The target was bS6, a protein of the small ribosomal subunit from Francisella tularensis subsp. tularensis. The site addressed here ran from a helix bearing acidic side chains across neighbouring strands and loops to the C-terminal tail, and the binder was an antibody Fv. All structures and binding outcomes described here were computed predictions, with nothing measured in an experiment.

Target sequence: MKHYEVVLMIHPDQSDQLDAMLGKYRGIIEEKGGKIHRFEDWGRRQLAYPIEKLHKAHYVLFNIECPTESLEKLQESLRYNDAILRRLVIATKEAITEPSVMMESNEKEVI

Starting antibody: VH: EVTLKESGPALVKPTQTLTLTCTFSGFSLGASDVKVGWIRQPPGKALEWLANIMFFDMKYYNPSLKNRLTISKDTSKNQVVLTMTNMDPVDTATYYCARVESLAFDVWGQGTMVTVSS VL: DIQMTQSPSSLSASVGDRVTITCLASEDIYRQLAWYQQKPGKAPKLLIYAAKKLQSGVPSRFSGSGSGTDYTLTISSLQPEDFATYYCQQGDSRLKTFGGGTKVEIK

A model of the two together, with the target as the first chain:
């Protein structure tokens, strides 16, 4: 079991399909005893530079703990999903459960 | 077949807290992944979104009402609960719960009328 | 907060007419727009999601179109059961906003 942080940048026109994607990815992470310690949906956000002429992407964040084989299966699934513009996977030392700075906003959030 | 049903008081006094329960059924595997929203409609007026509870228990609220609303889910009882504090006569409306799917509300409860008066 | 401006607020039409209803968003909503039908005393019913995708069980005379900020619901040949109020709704995972509604009345 290792800890990872995963950030996905999703095509902004595909936000209606996000829940189906997340259900699939949760299944991959959890099927071998993995856990999701933090999930954040950052919504559609402005890109620092255009990607494929897009100026926004839908961002989501996962902090997960899973076997290496589960991460490999997850990355394979992400690679074949045309809605994923970019993905970032970083190994982390421990579970991260506290809200990120991206959830700091004037909007009411989960406490 | 998926169904949702709202329950709660028909009459609430000003300043009281309203508690509404949405009971859902017909969801098979993945009940913890069920997404539910609350929408209200004052008599003769437009629909107004109140709150959603999404995947991973993520909760979102109408910004104009955020200090008054709390949403929660109990998957063991197949229920979503909305509380709304400091009720006022202007909050008189039919309250609906609905399943969120593909960023839309695809299955609705029948609604429950809540009247706020002395 | 995204504002949705729905027009017209009401219209009168006859059976067989082609009816169009428009919804303008205050900013790009990336085709994440739904259309609902509501009859008096009833809950709303989803017709269209993701701007143009027809919900299961909805007659093909209903269609949605648009992109960016401008969206349209079309009823190609109005039927007696289509006299109702119609709402648009934009939403991402975090916020939802409904339009003001369009009442379609028999002429």
């Amino acid at each position: 079991m290792k800890h990872y942080e995963v950030v996905l940048m999703i095509h902004p026109d595909q936000s209606d399909q996000l829940d189906a994607m997340l259900g699939k990815y949760r299944g991959i992470i959890e099927e071998k005893g993995g856990k999701i310690h933090r999930f954040e949906d950052w919504g559609r956000r402005q890109l620092a530079y255009p990607i494929e002429k897009l100026h926004k992407a839908h961002y989501v964040l996962f902090n997960i703990e899973c076997p290496t084989e589960s991460l490999e299966k997850l990355q394979e699934s992400l690679r074949y999903n045309d809605a994923i513009l970019r993905r970032l996977v970083i190994a982390t030392k421990e579970a991260i459960t506290e809200p990120s700075v991206m959830m700091e906003s004037n909007e009411k959030e989960v406490i | 077949e998926v169904t949702l049903k709202e329950s709660g008081p028909a009459l609430v006094k000003p300043t009281q807290t309203l508690t509404l329960t949405c009971t859902f059924s017909g969801f098979s595997l993945g009940a913890s992944d069920v997404k539910v929203g609350w929408i209200r409609q004052p008599p003769g007026k437009a629909l107004e979104w109140l709150a959603n509870i999404m995947f991973f228990d993520m909760k979102y609220y109408n910004p104009s009402l955020k200090n008054r609303l709390t949403i929660s889910k109990d998957t063991s009882k197949n229920q979503v609960v909305l509380t709304m504090t400091n009720m006022d006569p202007v909050d008189t409306a039919t309250y609906y719960c609905a399943r969120v799917e593909s960023l839309a509300f695809d299955v609705w409860g029948q609604g429950t009328m809540v009247t706020v008066s002395s | 907060d995204i504002q949705m401006t729905q027009s017209p607020s009401s219209l009168s039409a006859s059976v067989g007419d082609r009816v169009t209803i428009t919804c303008l968003a205050s900013e790009d909503i990336y085709r994440q727009l739904a259309w609902y039908q509501q009859k008096p005393g009833k809950a709303p019913k989803l017709l269209i999601y993701a701007a143009k995708k027809l919900q299961s069980g909805v007659p093909s005379r209903f269609s949605g179109s648009g992109s960016g900020t401008d969206y349209t619901l079309t009823i190609s040949s109005l039927q007696p059961e289509d006299f109702a109020t119609y709402y648009c709704q934009q939403g991402d995972s975090r916020l939802k906003t409904f339009g003001g509604g369009t009442k379609v009345e028999i002429k």

Residues are numbered sequentially along each chain, without an antibody numbering scheme. Each mutant was compared with its parent, the best design up to that point.

The first mutant combined heavy-chain Phe56Leu/light-chain Tyr30Arg. The phenylalanine, in CDR-H2, had rested against target Arg26, Ile36 and Phe39, and the tyrosine, in CDR-L1, against target Pro12, Arg44 and Lys56. Computed binding went down, and the starting design remained the parent. The antibody shifted on the site, although leucine kept the same neighbours. The new arginine formed a salt bridge with target Asp13 but also lay near the positive charge of target Arg44. Repulsion or the loss of either ring could have contributed.

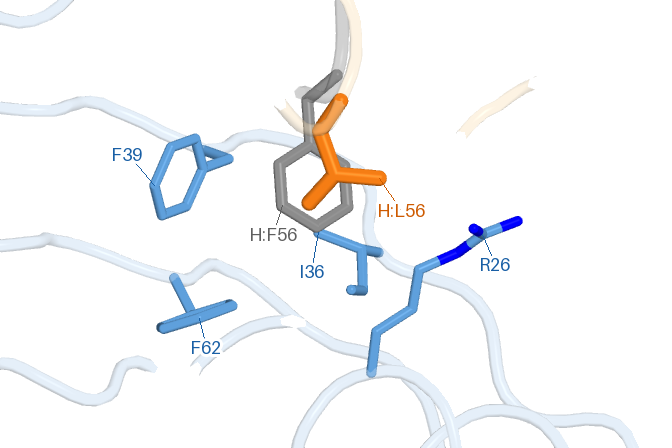
Heavy-chain Phe56Leu, with the old side chain in gray, the new one in orange, and target Arg26, Ile36, Phe39 and Phe62 in blue. Here and below, any dashes link polar atoms that lie close in one sampled model; the discussion ignores those that don't recur across predictions.

Heavy-chain Tyr60Val replaced a CDR-H2 tyrosine that only grazed target Asp41. Predicted binding was essentially unchanged, and the mutation was not kept. Valine made no lasting contact, while heavy-chain Met58 moved from target Phe39 to Asp41 and Met103. In this parent, the ring apparently contributed little.

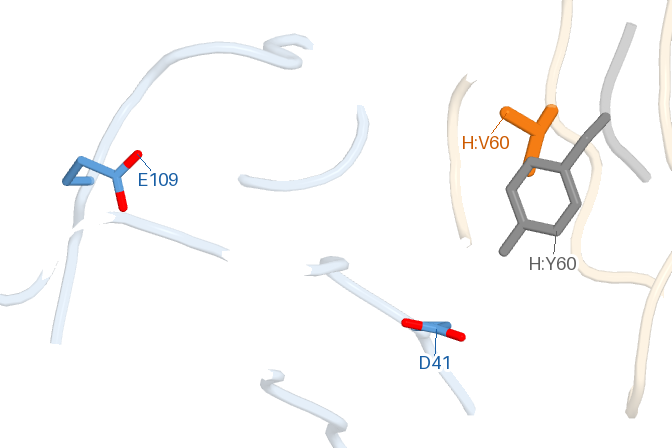
Heavy-chain Tyr60Val, shown with target Asp41 and Glu109.

Light-chain Tyr30Gln put a flexible amide in place of the ring lying against target Pro12, Arg44 and Lys56. The predicted effect was strongly negative. The mutant could not be placed reliably on the target, so its contacts were unknown. A broad ring probably suited this patch because it could cover the proline and the hydrocarbon stems of the basic side chains.

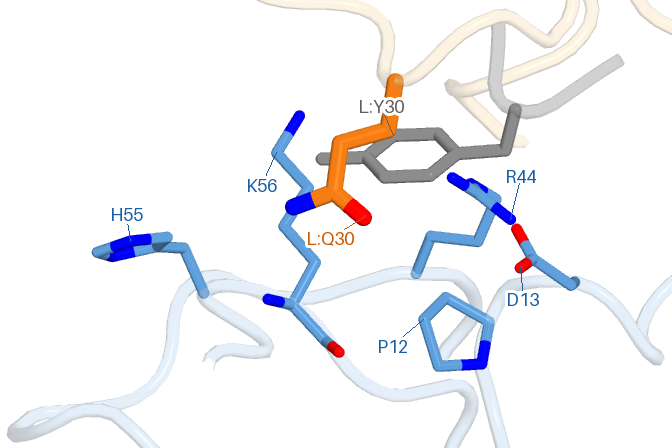
Light-chain Tyr30Gln among target Pro12, Asp13, Arg44, His55 and Lys56.

Heavy-chain Met58Asn changed a CDR-H2 residue that had leaned on target Phe39. This mutant was predicted to bind more tightly and became the parent. Asparagine hydrogen-bonded to the backbone of target Phe39, and heavy-chain Phe55 gained contact with the same residue. Heavy-chain Phe56 left target Arg26 and reached His37 and Arg38. A short amide can pair with exposed backbone groups on a strand, which likely served better here than methionine's nonpolar contact.

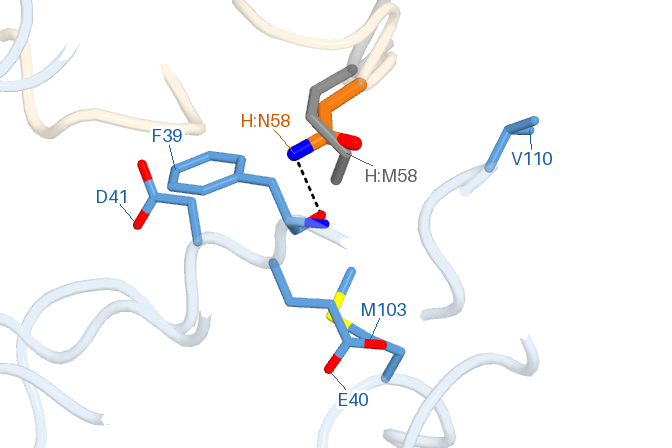
Heavy-chain Met58Asn with target Phe39, Glu40, Asp41 and Met103.

Heavy-chain Tyr60Ala cut the tyrosine, still only brushing target Asp41, down to a methyl group. Computed binding fell sharply, and no dependable arrangement of the complex emerged. So faint a contact did not explain the loss. Alanine may have been too small to support the loop where valine had sufficed, or the position may have mattered more in the new parent.

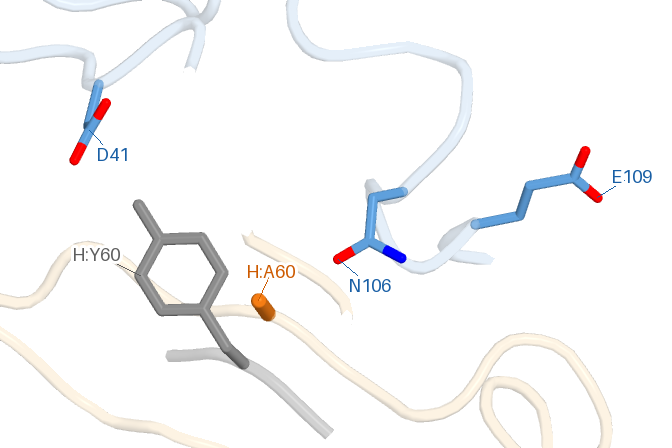
Heavy-chain Tyr60Ala, shown with target Asp41, Asn106 and Glu109.

Heavy-chain Phe56Tyr added a hydroxyl to the ring that lay along target Ile36, His37, Arg38 and Phe39. The predicted effect was positive, and the mutation was carried forward. Tyrosine itself touched only target Ile36 and Phe39, but heavy-chain Asn58 and Tyr60 both gained hydrogen bonds to the backbone of target Asp41. Heavy-chain Tyr60 also met target Met103. The benefit therefore seemed indirect, perhaps arising from a better seating of CDR-H2 along the strand.

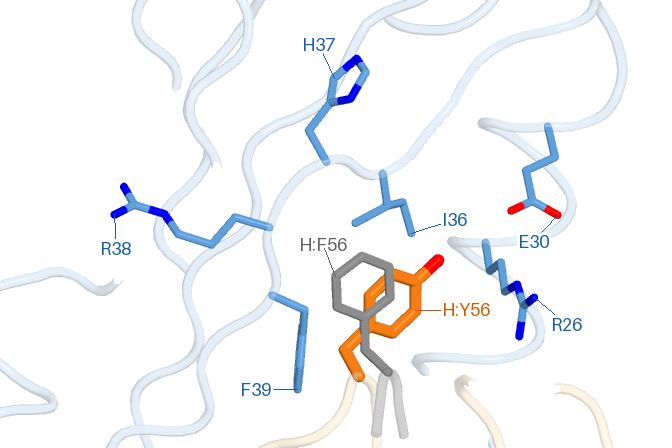
Heavy-chain Phe56Tyr beside target Arg26, Glu30 and Ile36 through Phe39.

In CDR-H3, heavy-chain Glu101Leu removed a negative charge that sat near target Asp19. Computed binding stayed about level, so the parent kept its glutamate. Leucine made only glancing contact with the aspartate. Any relief of repulsion may have been offset by placing a nonpolar group beside a carboxylate.

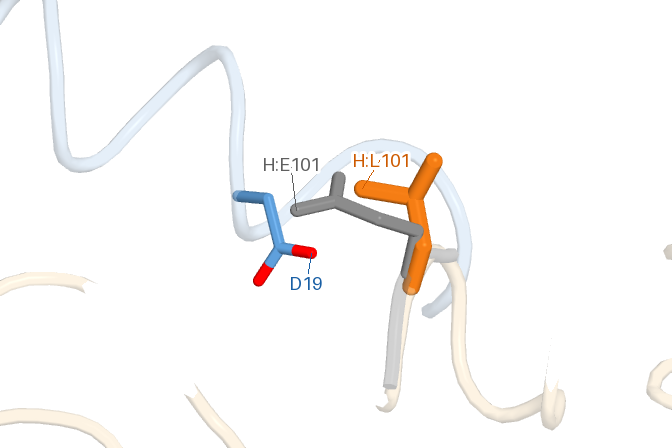
Heavy-chain Glu101Leu next to target Asp19.

Heavy-chain Asn58Tyr replaced the amide that hydrogen-bonded to the backbone of target Phe39 and Asp41. The mutant was predicted to bind more weakly and was set aside. Tyrosine retained the bond to target Phe39 and pressed against Phe39, Glu40 and Met103, but lacked the bond to Asp41. As with methionine, extra bulk appeared to be worth less than a close polar fit to the backbone.

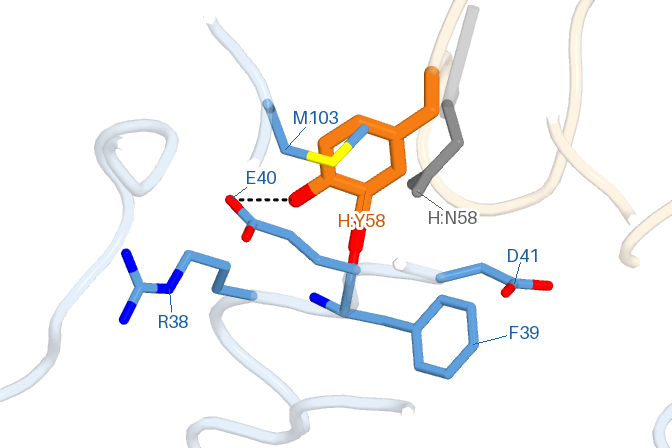
Heavy-chain Asn58Tyr with target Arg38 through Asp41 and Met103.

Heavy-chain Asn58Tyr/light-chain Tyr30Arg altered that same backbone-binding asparagine together with the ring touching target Pro12, Asp13, Arg44 and Lys56. Computed binding went down steeply, leaving no trustworthy structure to inspect. Disturbing both chains' footholds at once was a plausible cause, though the share of each mutation was uncertain.

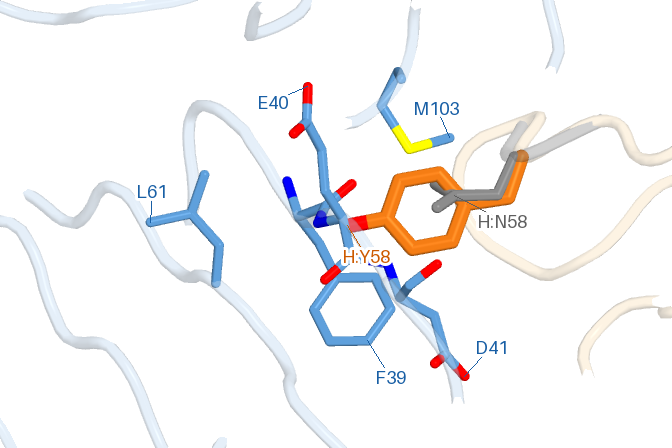
Heavy-chain Asn58Tyr, overlaid on the parent's pose, with target Phe39, Glu40, Asp41, Leu61 and Met103.

Heavy-chain Tyr56Met exchanged the ring on target Ile36 and Phe39 for a flexible side chain. The result was a large negative predicted effect. Methionine reached both residues and target Arg26 as well, yet heavy-chain Asn58 and Tyr60 lost their bonds to the target Asp41 backbone, and heavy-chain Tyr60 left target Met103. These were the contacts that had arrived with the tyrosine, supporting the idea that it positioned its neighbours.

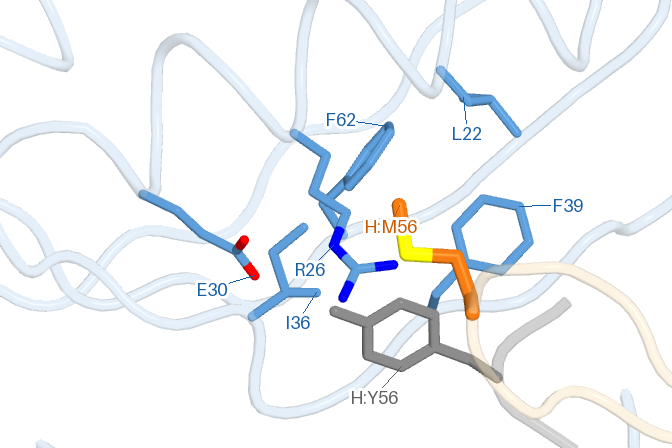
Heavy-chain Tyr56Met among target Leu22, Arg26, Glu30, Ile36 and Phe39.

Light-chain Ser93Arg enlarged a CDR-L3 residue that hydrogen-bonded to target Asp41 and His58. Weaker binding was predicted, and serine stayed. Arginine formed salt bridges with target Asp19 and Asp41 and touched Leu18 and His58, but no longer hydrogen-bonded to the histidine. The new charge pairs may not have repaid the cost of confining a long side chain and stripping away its water.

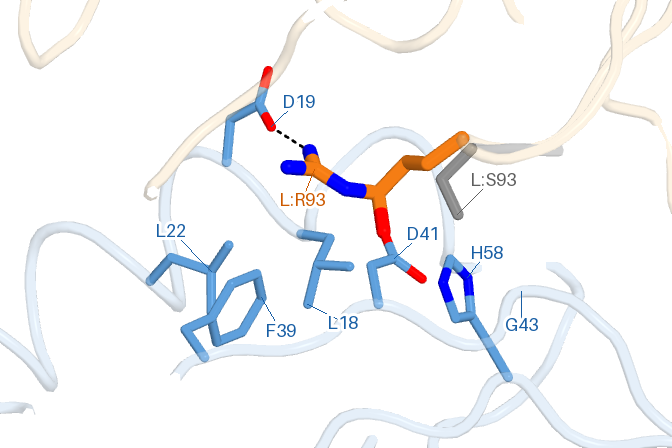
Light-chain Ser93Arg with target Leu18, Asp19, Asp41 and His58.

Heavy-chain Tyr56Phe/light-chain Tyr30Phe removed the hydroxyl from each ring, the former lying on target Ile36 and Phe39, the latter on target Pro12, Asp13, Arg44 and Lys56. This mutant was predicted to bind far more weakly. The rings kept their partners apart from target Asp13. Elsewhere, heavy-chain Asn58 lost its bond to the target Asp41 backbone, and heavy-chain Ser102 lost hydrogen bonds to target Asp16 and Asp19. The hydroxyls may have helped align the wider interface, but this pairing could not separate their roles.

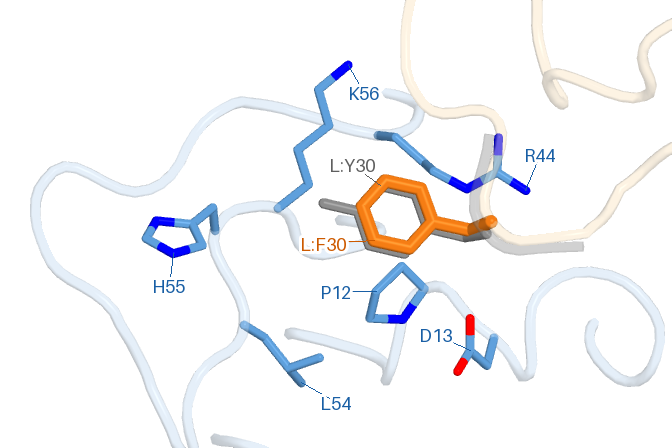
Light-chain Tyr30Phe among target Pro12, Asp13, Arg44 and Lys56.

Light-chain Lys53Asn changed the CDR-L2 lysine that formed a salt bridge with target Asp16. Computed binding declined, and the parent was retained. Asparagine found no stable partner, and heavy-chain Ser102 again lost its bonds to target Asp16 and Asp19. This acidic helix probably favored both the reach and the charge of lysine.

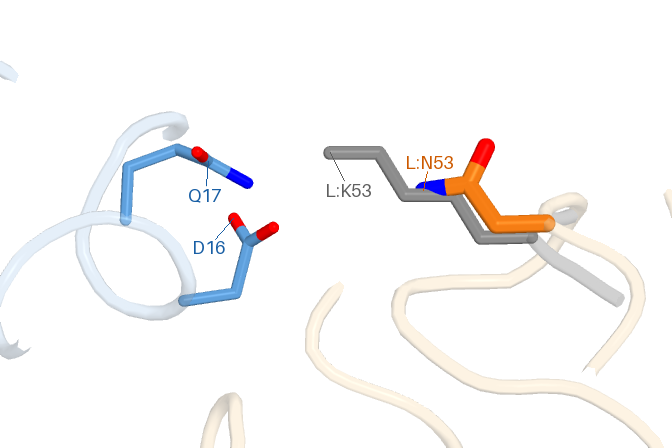
Light-chain Lys53Asn, shown with target Asp16 and Gln17.

Heavy-chain Phe55Val/light-chain Arg31Ile replaced a CDR-H2 ring touching target Leu22 and Phe39 and a CDR-L1 arginine salt-bridged to target Asp13. Computed binding went up, and both mutations were kept. Valine held only the contact with target Phe39, while isoleucine lay against target Asp13. Heavy-chain Asn58 gained contact with target Met103, and light-chain Arg94 with target Arg45, although light-chain Gln32 lost a bond to the target Asp16 backbone. These exchanges did not clearly explain the gain, and neither mutation could be credited alone.

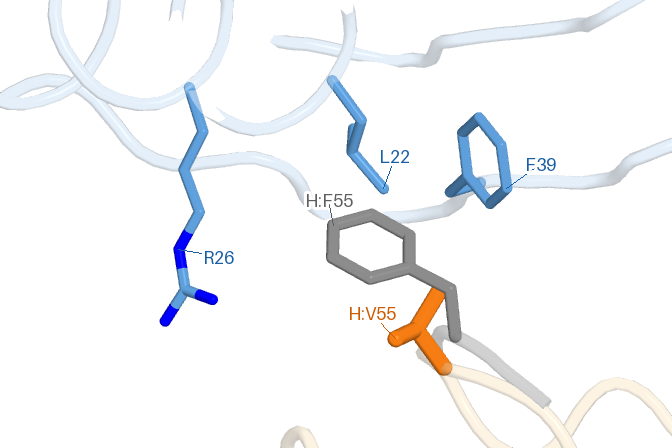
Heavy-chain Phe55Val with target Leu22, Arg26 and Phe39.

In this parent, heavy-chain Tyr56Phe alone removed the hydroxyl from the ring against target Ile36 and Phe39. The predicted effect was negative, so tyrosine remained. Phenylalanine kept those contacts and added target Arg26, but heavy-chain Asn58 lost its bond to the target Asp41 backbone and its contact with target Met103. Heavy-chain Tyr60 also parted from target Asn106. The asparagine's bond had disappeared whenever heavy-chain Tyr56 was replaced, again suggesting that the hydroxyl influenced how the loop sat.

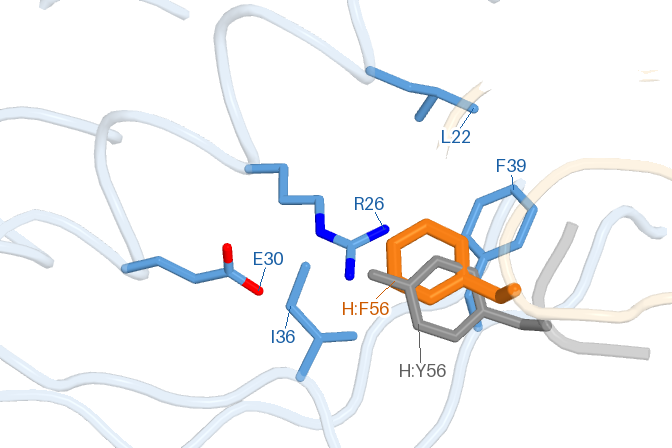
Heavy-chain Tyr56Phe beside target Leu22, Arg26, Glu30, Ile36 and Phe39.

The best design overall carried heavy-chain Phe55Val/Phe56Tyr/Met58Asn and light-chain Arg31Ile. It was predicted to bind far more tightly than the starting antibody, and its interface was modelled with confidence.

Final antibody: VH: EVTLKESGPALVKPTQTLTLTCTFSGFSLGASDVKVGWIRQPPGKALEWLANIMVYDNKYYNPSLKNRLTISKDTSKNQVVLTMTNMDPVDTATYYCARVESLAFDVWGQGTMVTVSS VL: DIQMTQSPSSLSASVGDRVTITCLASEDIYIQLAWYQQKPGKAPKLLIYAAKKLQSGVPSRFSGSGSGTDYTLTISSLQPEDFATYYCQQGDSRLKTFGGGTKVEIK

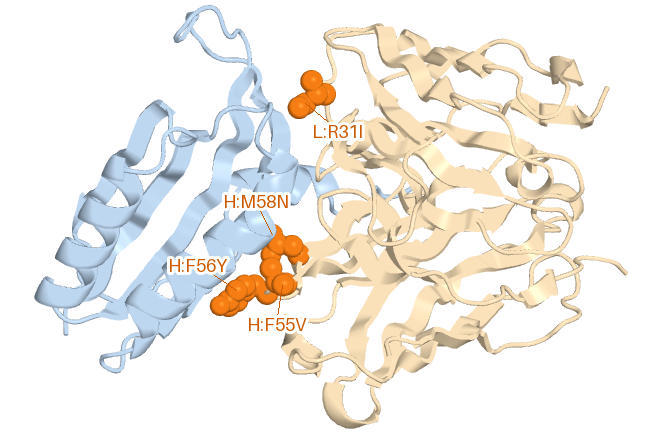
The whole final complex, with the target in pale blue, the antibody in pale orange and side chains that differ from the start as orange spheres.

Along the target strand around Phe39 and Asp41, the predictions favored a CDR-H2 that combined nonpolar contact with hydrogen bonds to the backbone. That meant tyrosine at heavy-chain 56 and a short amide, asparagine, at heavy-chain 58, with heavy-chain Tyr60 best retained once the asparagine was present. In the light chain, they favored Tyr30 against target Pro12, Arg44 and Lys56, a small polar residue at 93 facing target Asp41 and His58, and a positive charge at 53 opposite target Asp16. Heavy-chain Val55 and light-chain Ile31 were supported only as a pair. Salt bridges from heavy-chain Asp33 and Lys35 to target Arg26 and Asp19, respectively, were present in the starting and final designs but went untested.

The predictions argued against replacing heavy-chain Tyr56 or light-chain Tyr30, shrinking heavy-chain 60 to alanine, putting bulky residues at heavy-chain 58 or light-chain 93, and neutralizing light-chain Lys53. Added contacts or salt bridges were no guarantee of tighter computed binding, and preserving the hydrogen bonds to the target's strand backbone was the better guide.